Substitutions in a Nanobody Directed at a Histidine Kinase

The target, a Flavobacteriaceae histidine kinase or one domain of it, has the sequence: MFSIFQELTTNTLKYAKANTIDIQLDVLNECLFFVYEDDGIGFDLSMITLGIGLTNIKNRVENYNGILHIDSKPNRGTNINIEIPLKA

The binder is a nanobody that starts as: QVQLQESGGGLVQAGGSLRLSCAVSGISEKIRYAYWYRQAPGKQRELVAIILIGGSTHYADSAKGRFTISRDNTKNTVYLQMDNLKPEDTAVYYCNARVRVRNYWGQGTQVTVSS

The two are predicted to dock like this:
Amino acid sequence: MFSIFQELTTNTLKYAKANTIDIQLDVLNECLFFVYEDDGIGFDLSMITLGIGLTNIKNRVENYNGILHIDSKPNRGTNINIEIPLKA
Amino acid sequence: QVQLQESGGGLVQAGGSLRLSCAVSGISEKIRYAYWYRQAPGKQRELVAIILIGGSTHYADSAKGRFTISRDNTKNTVYLQMDNLKPEDTAVYYCNARVRVRNYWGQGTQVTVSS
């Protein structure tokens, strides 16, 4: 689980060209919330390619019965939310 | 000069309702996600409600079924509707709003629930 957050952060930092990133990790009602945001170059979600590794991260989140949400657009930065239940 | 203003707190009898507001001004970009926290005297600050990108919402067990977080992007404002209030809900409530990786906090609004 921790490695998912490290891998996501590392991959996003490689491509973001951001001045600022923000990461928040919270637990609420036995659910883990990971929120990542940057002010970087973003990307077009309709054009997601294998080069950014998001498919692998999505599959790993789903193996924990979690949800991955991505909001990104060119020149508008990237926001990523992960929700993982702590009760399997 | 971005500003976050919380409002809507006050004194209310148990069983009553309050609507807290968290308004962000001085920036044209919209609130992407927001959190409501509360802190009672002598206790640690606790997370009460979350609204995420895409509109999904989550609540602490103590708030579930009674509190509703919502967002109005035309006013760049997040709300916390609190119904069926209990004395245990007495606290200073803080909003944390996120706009373009900028993290804005207000000074808090006091909610006092009398029995």

Nanobody residues are numbered sequentially, without an antibody numbering scheme. All structures and outcomes here are computed, so every statement about binding is a prediction, not a measurement.

The site lies mostly on the target's strands. It includes acidic residues (Asp22, Glu37, Asp71, Glu83), amides (Gln24, Asn79, Asn81) and a hydrophobic patch (Leu28, Phe33, Val35). Each mutant is compared with the template, the best design so far.

The first mutant combines Arg32Thr and Tyr33Asn in CDR1. Arg32 forms a salt bridge with target Glu37 and a hydrogen bond to the backbone of target Arg76, while Tyr33 rests on target Val35. The change is predicted to help, and both substitutions enter the template. Thr32 makes little contact, Asn33 hydrogen-bonds to target Asn81, and the binder's Arg98 now pairs with target Glu37. Smaller side chains may give Arg98 room, though neither substitution can be credited alone.

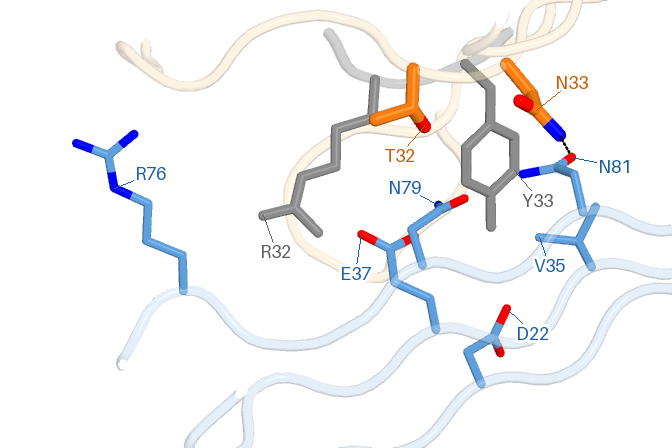
Tyr33Asn and Arg32Thr near target Val35, Glu37 and Asn81, with old side chains gray, new ones orange and target residues blue. Only one of the repeated predictions is pictured each time, with dashes for its possible hydrogen bonds; the text follows the consensus of the predictions, so the two can differ.

Next come Ile50Phe, Leu52Phe and Tyr59Ser in CDR2, with Val101Ile in CDR3. Ile50 touches target Leu28 and Phe33, Leu52 touches target Phe33 and Glu83, Tyr59 grazes the edge of the site, and Val101 lies against target Thr20 to Asp22 and Glu37 to Asp39. In the model, this variant binds about as strongly as the template, which stays. Phe52 reaches farther and Ser59 gains a backbone hydrogen bond, but Phe50 and Ile101 largely repeat the old contacts.

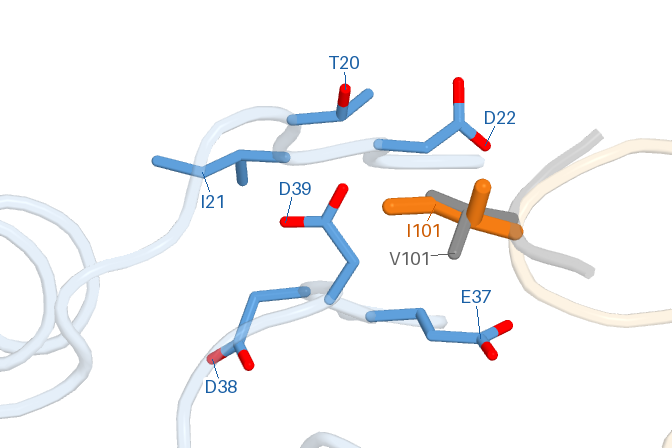
Val101Ile beside target Thr20, Asp22, Glu37 and Asp39.

Asn33Asp and Ile53Val alter the residue bonded to target Asn81 and a CDR2 residue lying on target Asp71 and Asn79. The predicted performance is on a par with the template, and neither is kept. Val53 retains its packing. Asp33 bonds to both target asparagines but brings a negative charge near target Glu37, which may cancel the gain.

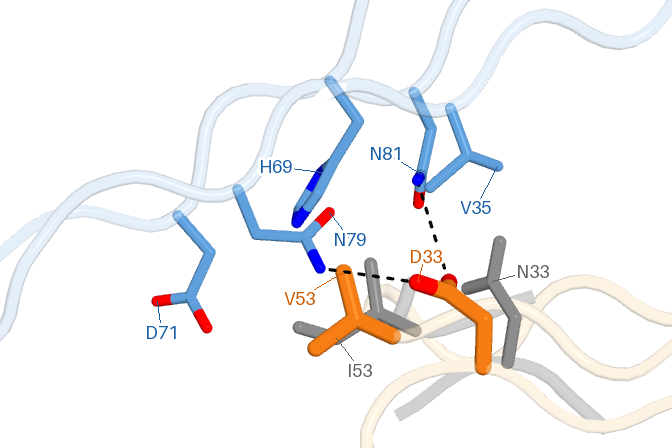
Ile53Val and Asn33Asp near target Asp71, Asn79 and Asn81.

His58Ile replaces a CDR2 residue that lies on target Phe33 and hydrogen-bonds to target Glu83. The substitution is predicted to hurt. Ile58 touches target Leu28, Cys31 and Phe33, but cannot bond to the carboxylate. Extra hydrophobic contact apparently does not repay that loss.

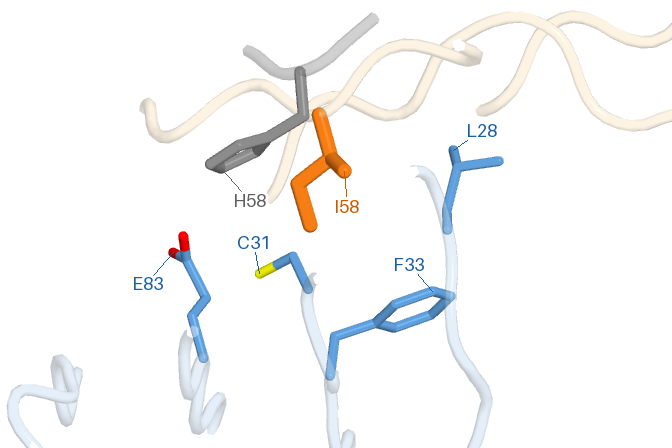
His58Ile among target Leu28, Cys31, Phe33 and Glu83.

Asn33Tyr and Val101Gly change the partner of target Asn81 and remove the side chain lying between target Thr20 and Asp39. This variant is expected to bind far less strongly than the template. Tyr33 still bonds to target Asn81 and now presses on target Val35 and Glu37, while Gly101 keeps only a backbone hydrogen bond. Either crowding or lost packing could be responsible.

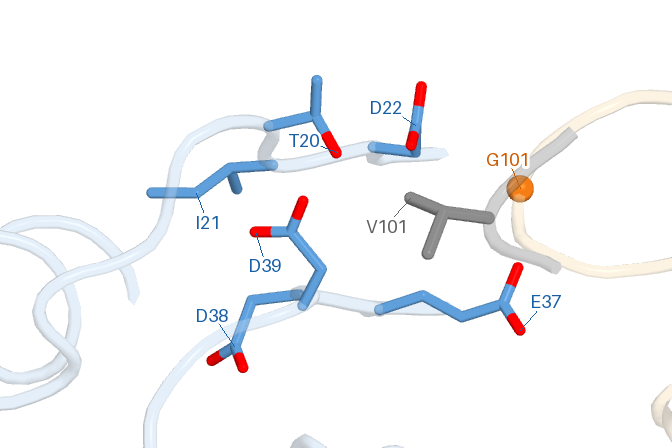
Val101Gly beside target Thr20, Ile21, Glu37 and Asp38.

Another mutant carries Thr32His, Asn33Leu, Gly54Gln and Arg98Phe. Thr32 and Gly54 make little contact, and Asn33 bonds to target Asn81. Arg98, in CDR3, bridges target Asp22 and Glu37 and bonds to target Gln24. This form performs far worse than the template in the prediction. His32 and Gln54 gain hydrogen bonds, but Leu33 and Phe98 offer only packing. Losing both salt bridges in an acidic region is the likeliest cost, although it is not isolated.

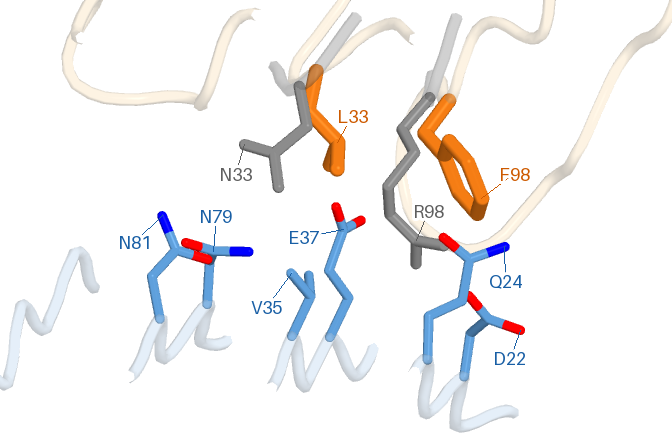
Arg98Phe and Asn33Leu near target Asp22, Gln24, Val35 and Glu37.

His58Trp puts a larger ring at the position that meets target Phe33 and Glu83. The change is predicted to hurt badly. The model cannot place this mutant reliably, so its contacts are unknown, but the indole may be too bulky.

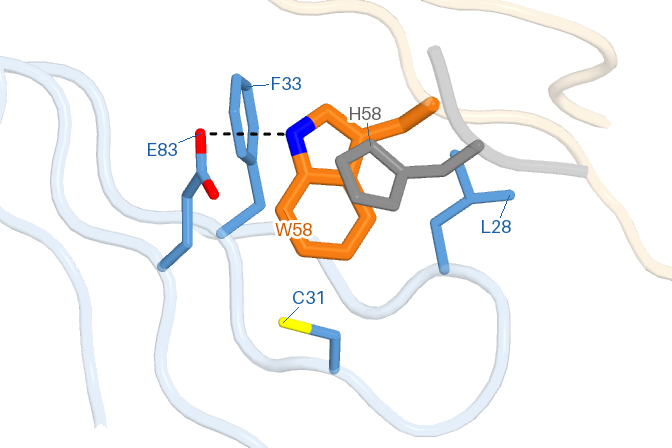
His58Trp with target Leu28, Phe33 and Glu83.

Tyr35Asp in CDR1 and Asn103Ile in CDR3 replace two residues that hydrogen-bond to target Gln24. Modelled binding is weaker than the template's. Asp35 keeps its bond, whereas Ile103 merely rests on target Asp22, and the binder's Arg98 loses its bridge to target Glu37. An added acid and a lost amide plausibly both suit this acidic surface poorly.

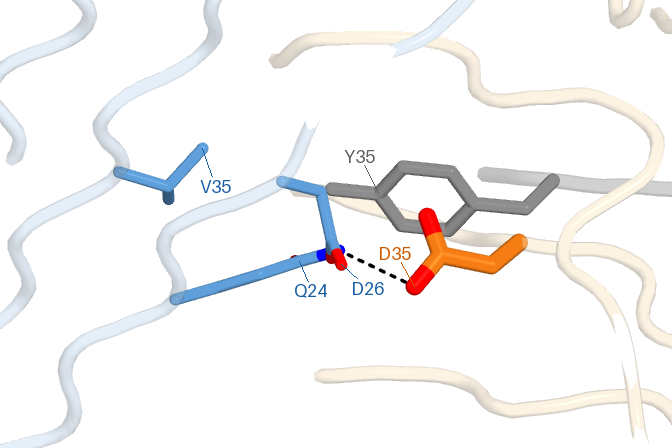
Tyr35Asp near target Gln24, Asp26 and Val35.

Tyr35Leu and Ile50Val shrink the residues that touch target Gln24 and target Leu28 and Phe33, respectively. The pair is predicted to perform worse than the template. Leu35 scarcely reaches its partner, and Val50 loses target Phe33. Both side chains may be too short.

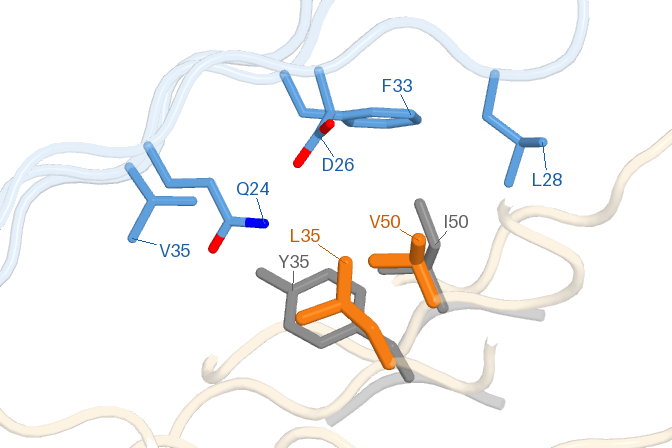
Tyr35Leu and Ile50Val facing target Gln24, Leu28 and Phe33.

Gly54Tyr adds a side chain in CDR2 where glycine only brushes target His69. The change is predicted to help, and it joins the template. The ring lies on target His69 and Asn81, and the side chain hydrogen-bonds to target Glu83. Tyrosine probably suits this spot because it covers unused surface while offering a polar tip to the acid.

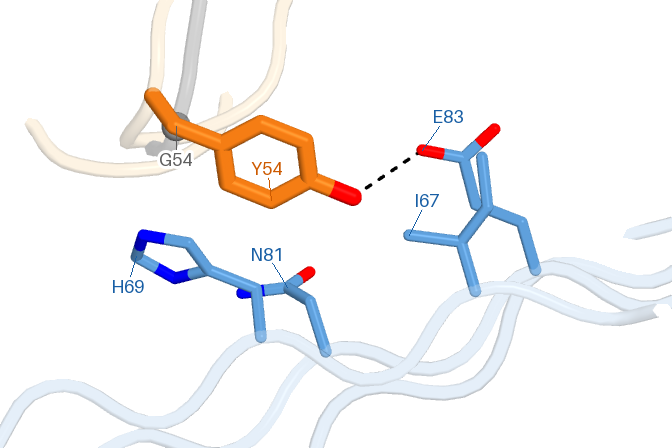
Gly54Tyr near target Ile67, His69, Asn81 and Glu83.

Val101Gly is now made alone, removing contacts with target Thr20, Ile21 and Glu37 to Asp39. The variant is computed to bind about as strongly as the template and is not adopted. Gly101 makes just a backbone hydrogen bond to target Glu37, so the valine's packing seems dispensable. This points to Tyr33 in the earlier double mutant, although the template has since changed.

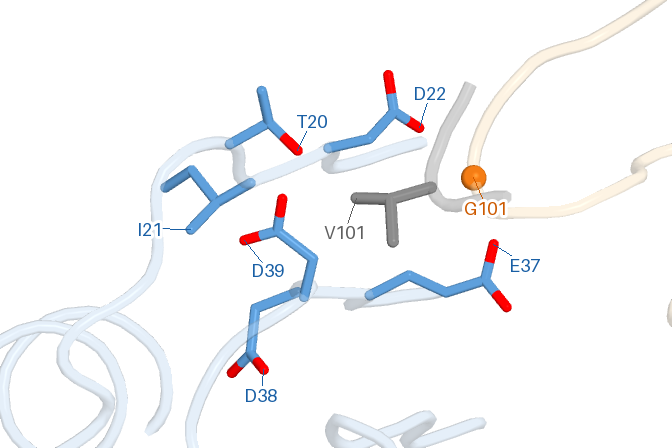
Val101Gly opposite target Thr20, Ile21, Glu37 and Asp39.

Ile50Pro again alters the residue on target Leu28 and Phe33. The predicted performance falls below the template's. Like valine, proline touches only target Leu28, and it may also strain the backbone. Isoleucine and phenylalanine span both residues, which suggests that reach matters here.

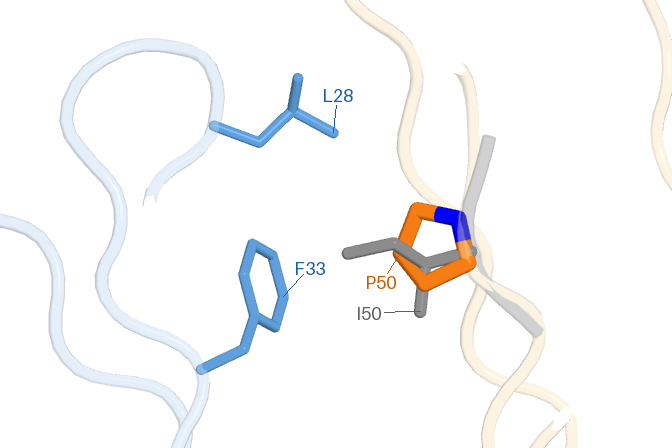
Ile50Pro facing target Leu28 and Phe33.

Glu29Asp, Ile53Ser, Val101Gly and Asn103Gln come together. Glu29, in CDR1, has no lasting contact, Ile53 rests on target Asp71, Val101 packs as before, and Asn103 bonds to target Gln24. The combination is predicted to help, and all four enter the template. Ser53 hydrogen-bonds to target Asn79 and Asn81, and the longer Gln103 to target Asp22 and Gln24. The binder's Lys30 gains a salt bridge with target Asp71, while Asp29 and Gly101 hardly make contact. The richer polar network is a likely cause, though no single substitution is shown to be responsible.

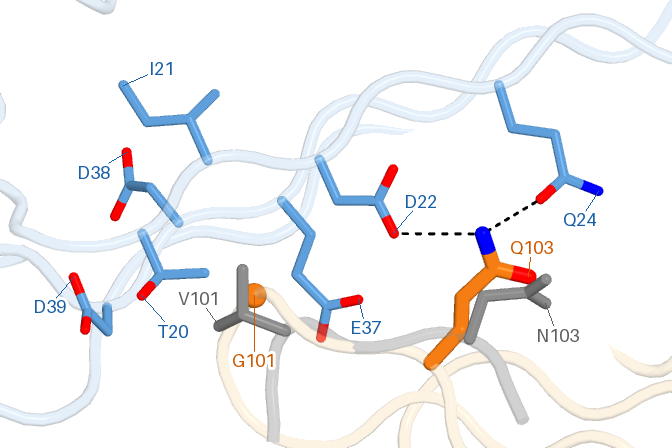
Val101Gly and Asn103Gln near target Asp22, Gln24 and Glu37.

Asp29Gln, Ser53Thr, Gly101Tyr and Gln103Thr revisit those positions, two with little contact and two, Ser53 and Gln103, with the hydrogen bonds just described. Binding is expected to be weaker than the template's. Tyr101 lies on target Asp38 and Asp39, but Gln29 finds no partner, neither threonine keeps the bonds, and the Lys30 bridge disappears. A hydroxyl at position 53 is apparently not enough; its fit may matter too.

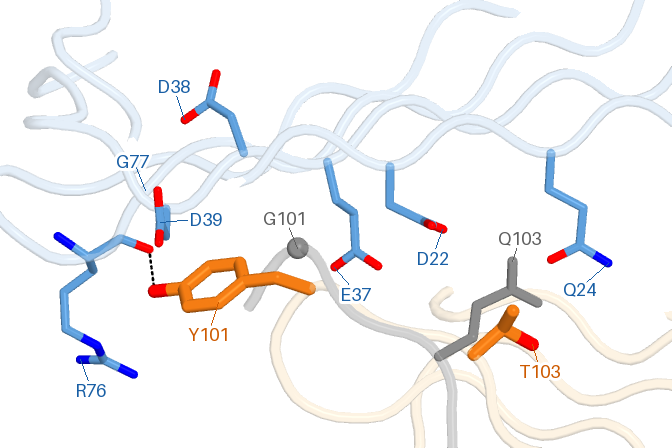
Gly101Tyr and Gln103Thr near target Asp22, Gln24, Asp38 and Asp39.

Tyr35Trp and Ser53Ile enlarge a residue that now only skims target Gln24, Asp26 and Val35, and the one bonded to target Asn79 and Asn81. In the model this form performs worse than the template. Trp35 gains packing and a hydrogen bond to target Asp26. Ile53 trades its hydrogen bonds for packing, and Lys30 again loses target Asp71, which makes position 53 the likelier cause.

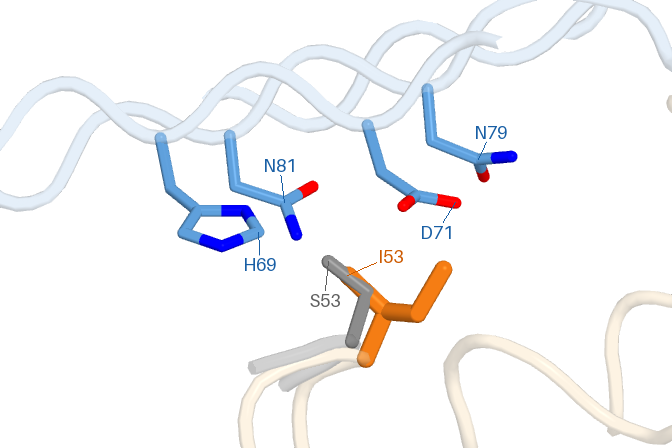
Ser53Ile beside target Asp71, Asn79 and Asn81.

Ser53Lys, Arg98Asn, Gly101Tyr and Gln103Asn change the partner of the target's two asparagines, the arginine bridging target Asp22 and Glu37, the nearly free glycine, and the partner of target Asp22 and Gln24. The change is predicted to hurt greatly. Lys53 pairs with target Asp71 in place of Lys30, and Tyr101 adds packing, but Asn98 and Asn103 reach only target Gln24. Both mutants lacking Arg98 fare very poorly, which suggests that its charge matters, though each carries other substitutions.

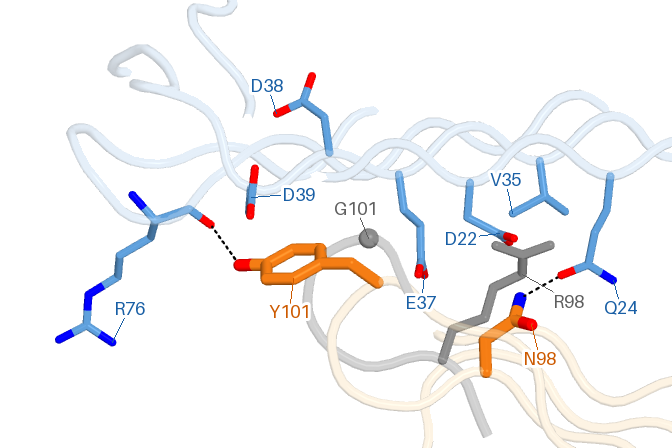
Gly101Tyr and Arg98Asn near target Asp22, Gln24, Glu37 and Asp39.

The best design carries Glu29Asp, Arg32Thr, Tyr33Asn, Ile53Ser, Gly54Tyr, Val101Gly and Asn103Gln. Its interface is confidently modelled, and it is predicted to bind far better than the starting nanobody. Its sequence is: QVQLQESGGGLVQAGGSLRLSCAVSGISDKITNAYWYRQAPGKQRELVAIILSYGSTHYADSAKGRFTISRDNTKNTVYLQMDNLKPEDTAVYYCNARVRGRQYWGQGTQVTVSS

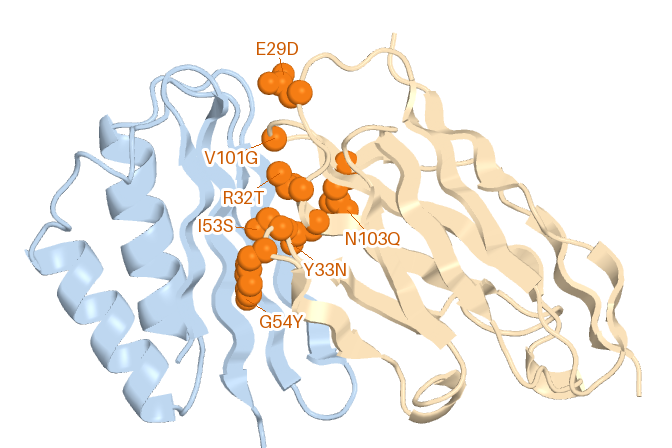
The whole final complex, with the target pale blue, the binder pale orange and side chains that differ from the start as orange spheres.

The predictions favor a binder that meets this target's acids with positive charge: Arg98 for target Asp22 and Glu37, and Lys30 for target Asp71. They favor small polar residues at binder positions 32, 33 and 53, facing target Asn79 and Asn81, and a glutamine at 103 that reaches target Asp22 and Gln24. The best single-substitution evidence supports Tyr54 and His58, which each combine ring packing with a hydrogen bond to target Glu83, and a hydrophobic residue at 50 long enough to span target Leu28 and Phe33. Position 101 needs no side chain. The predictions disfavor removing Arg98, shortening residue 50, placing isoleucine or tryptophan at 58, and, more tentatively, putting bulk at 33 or 53.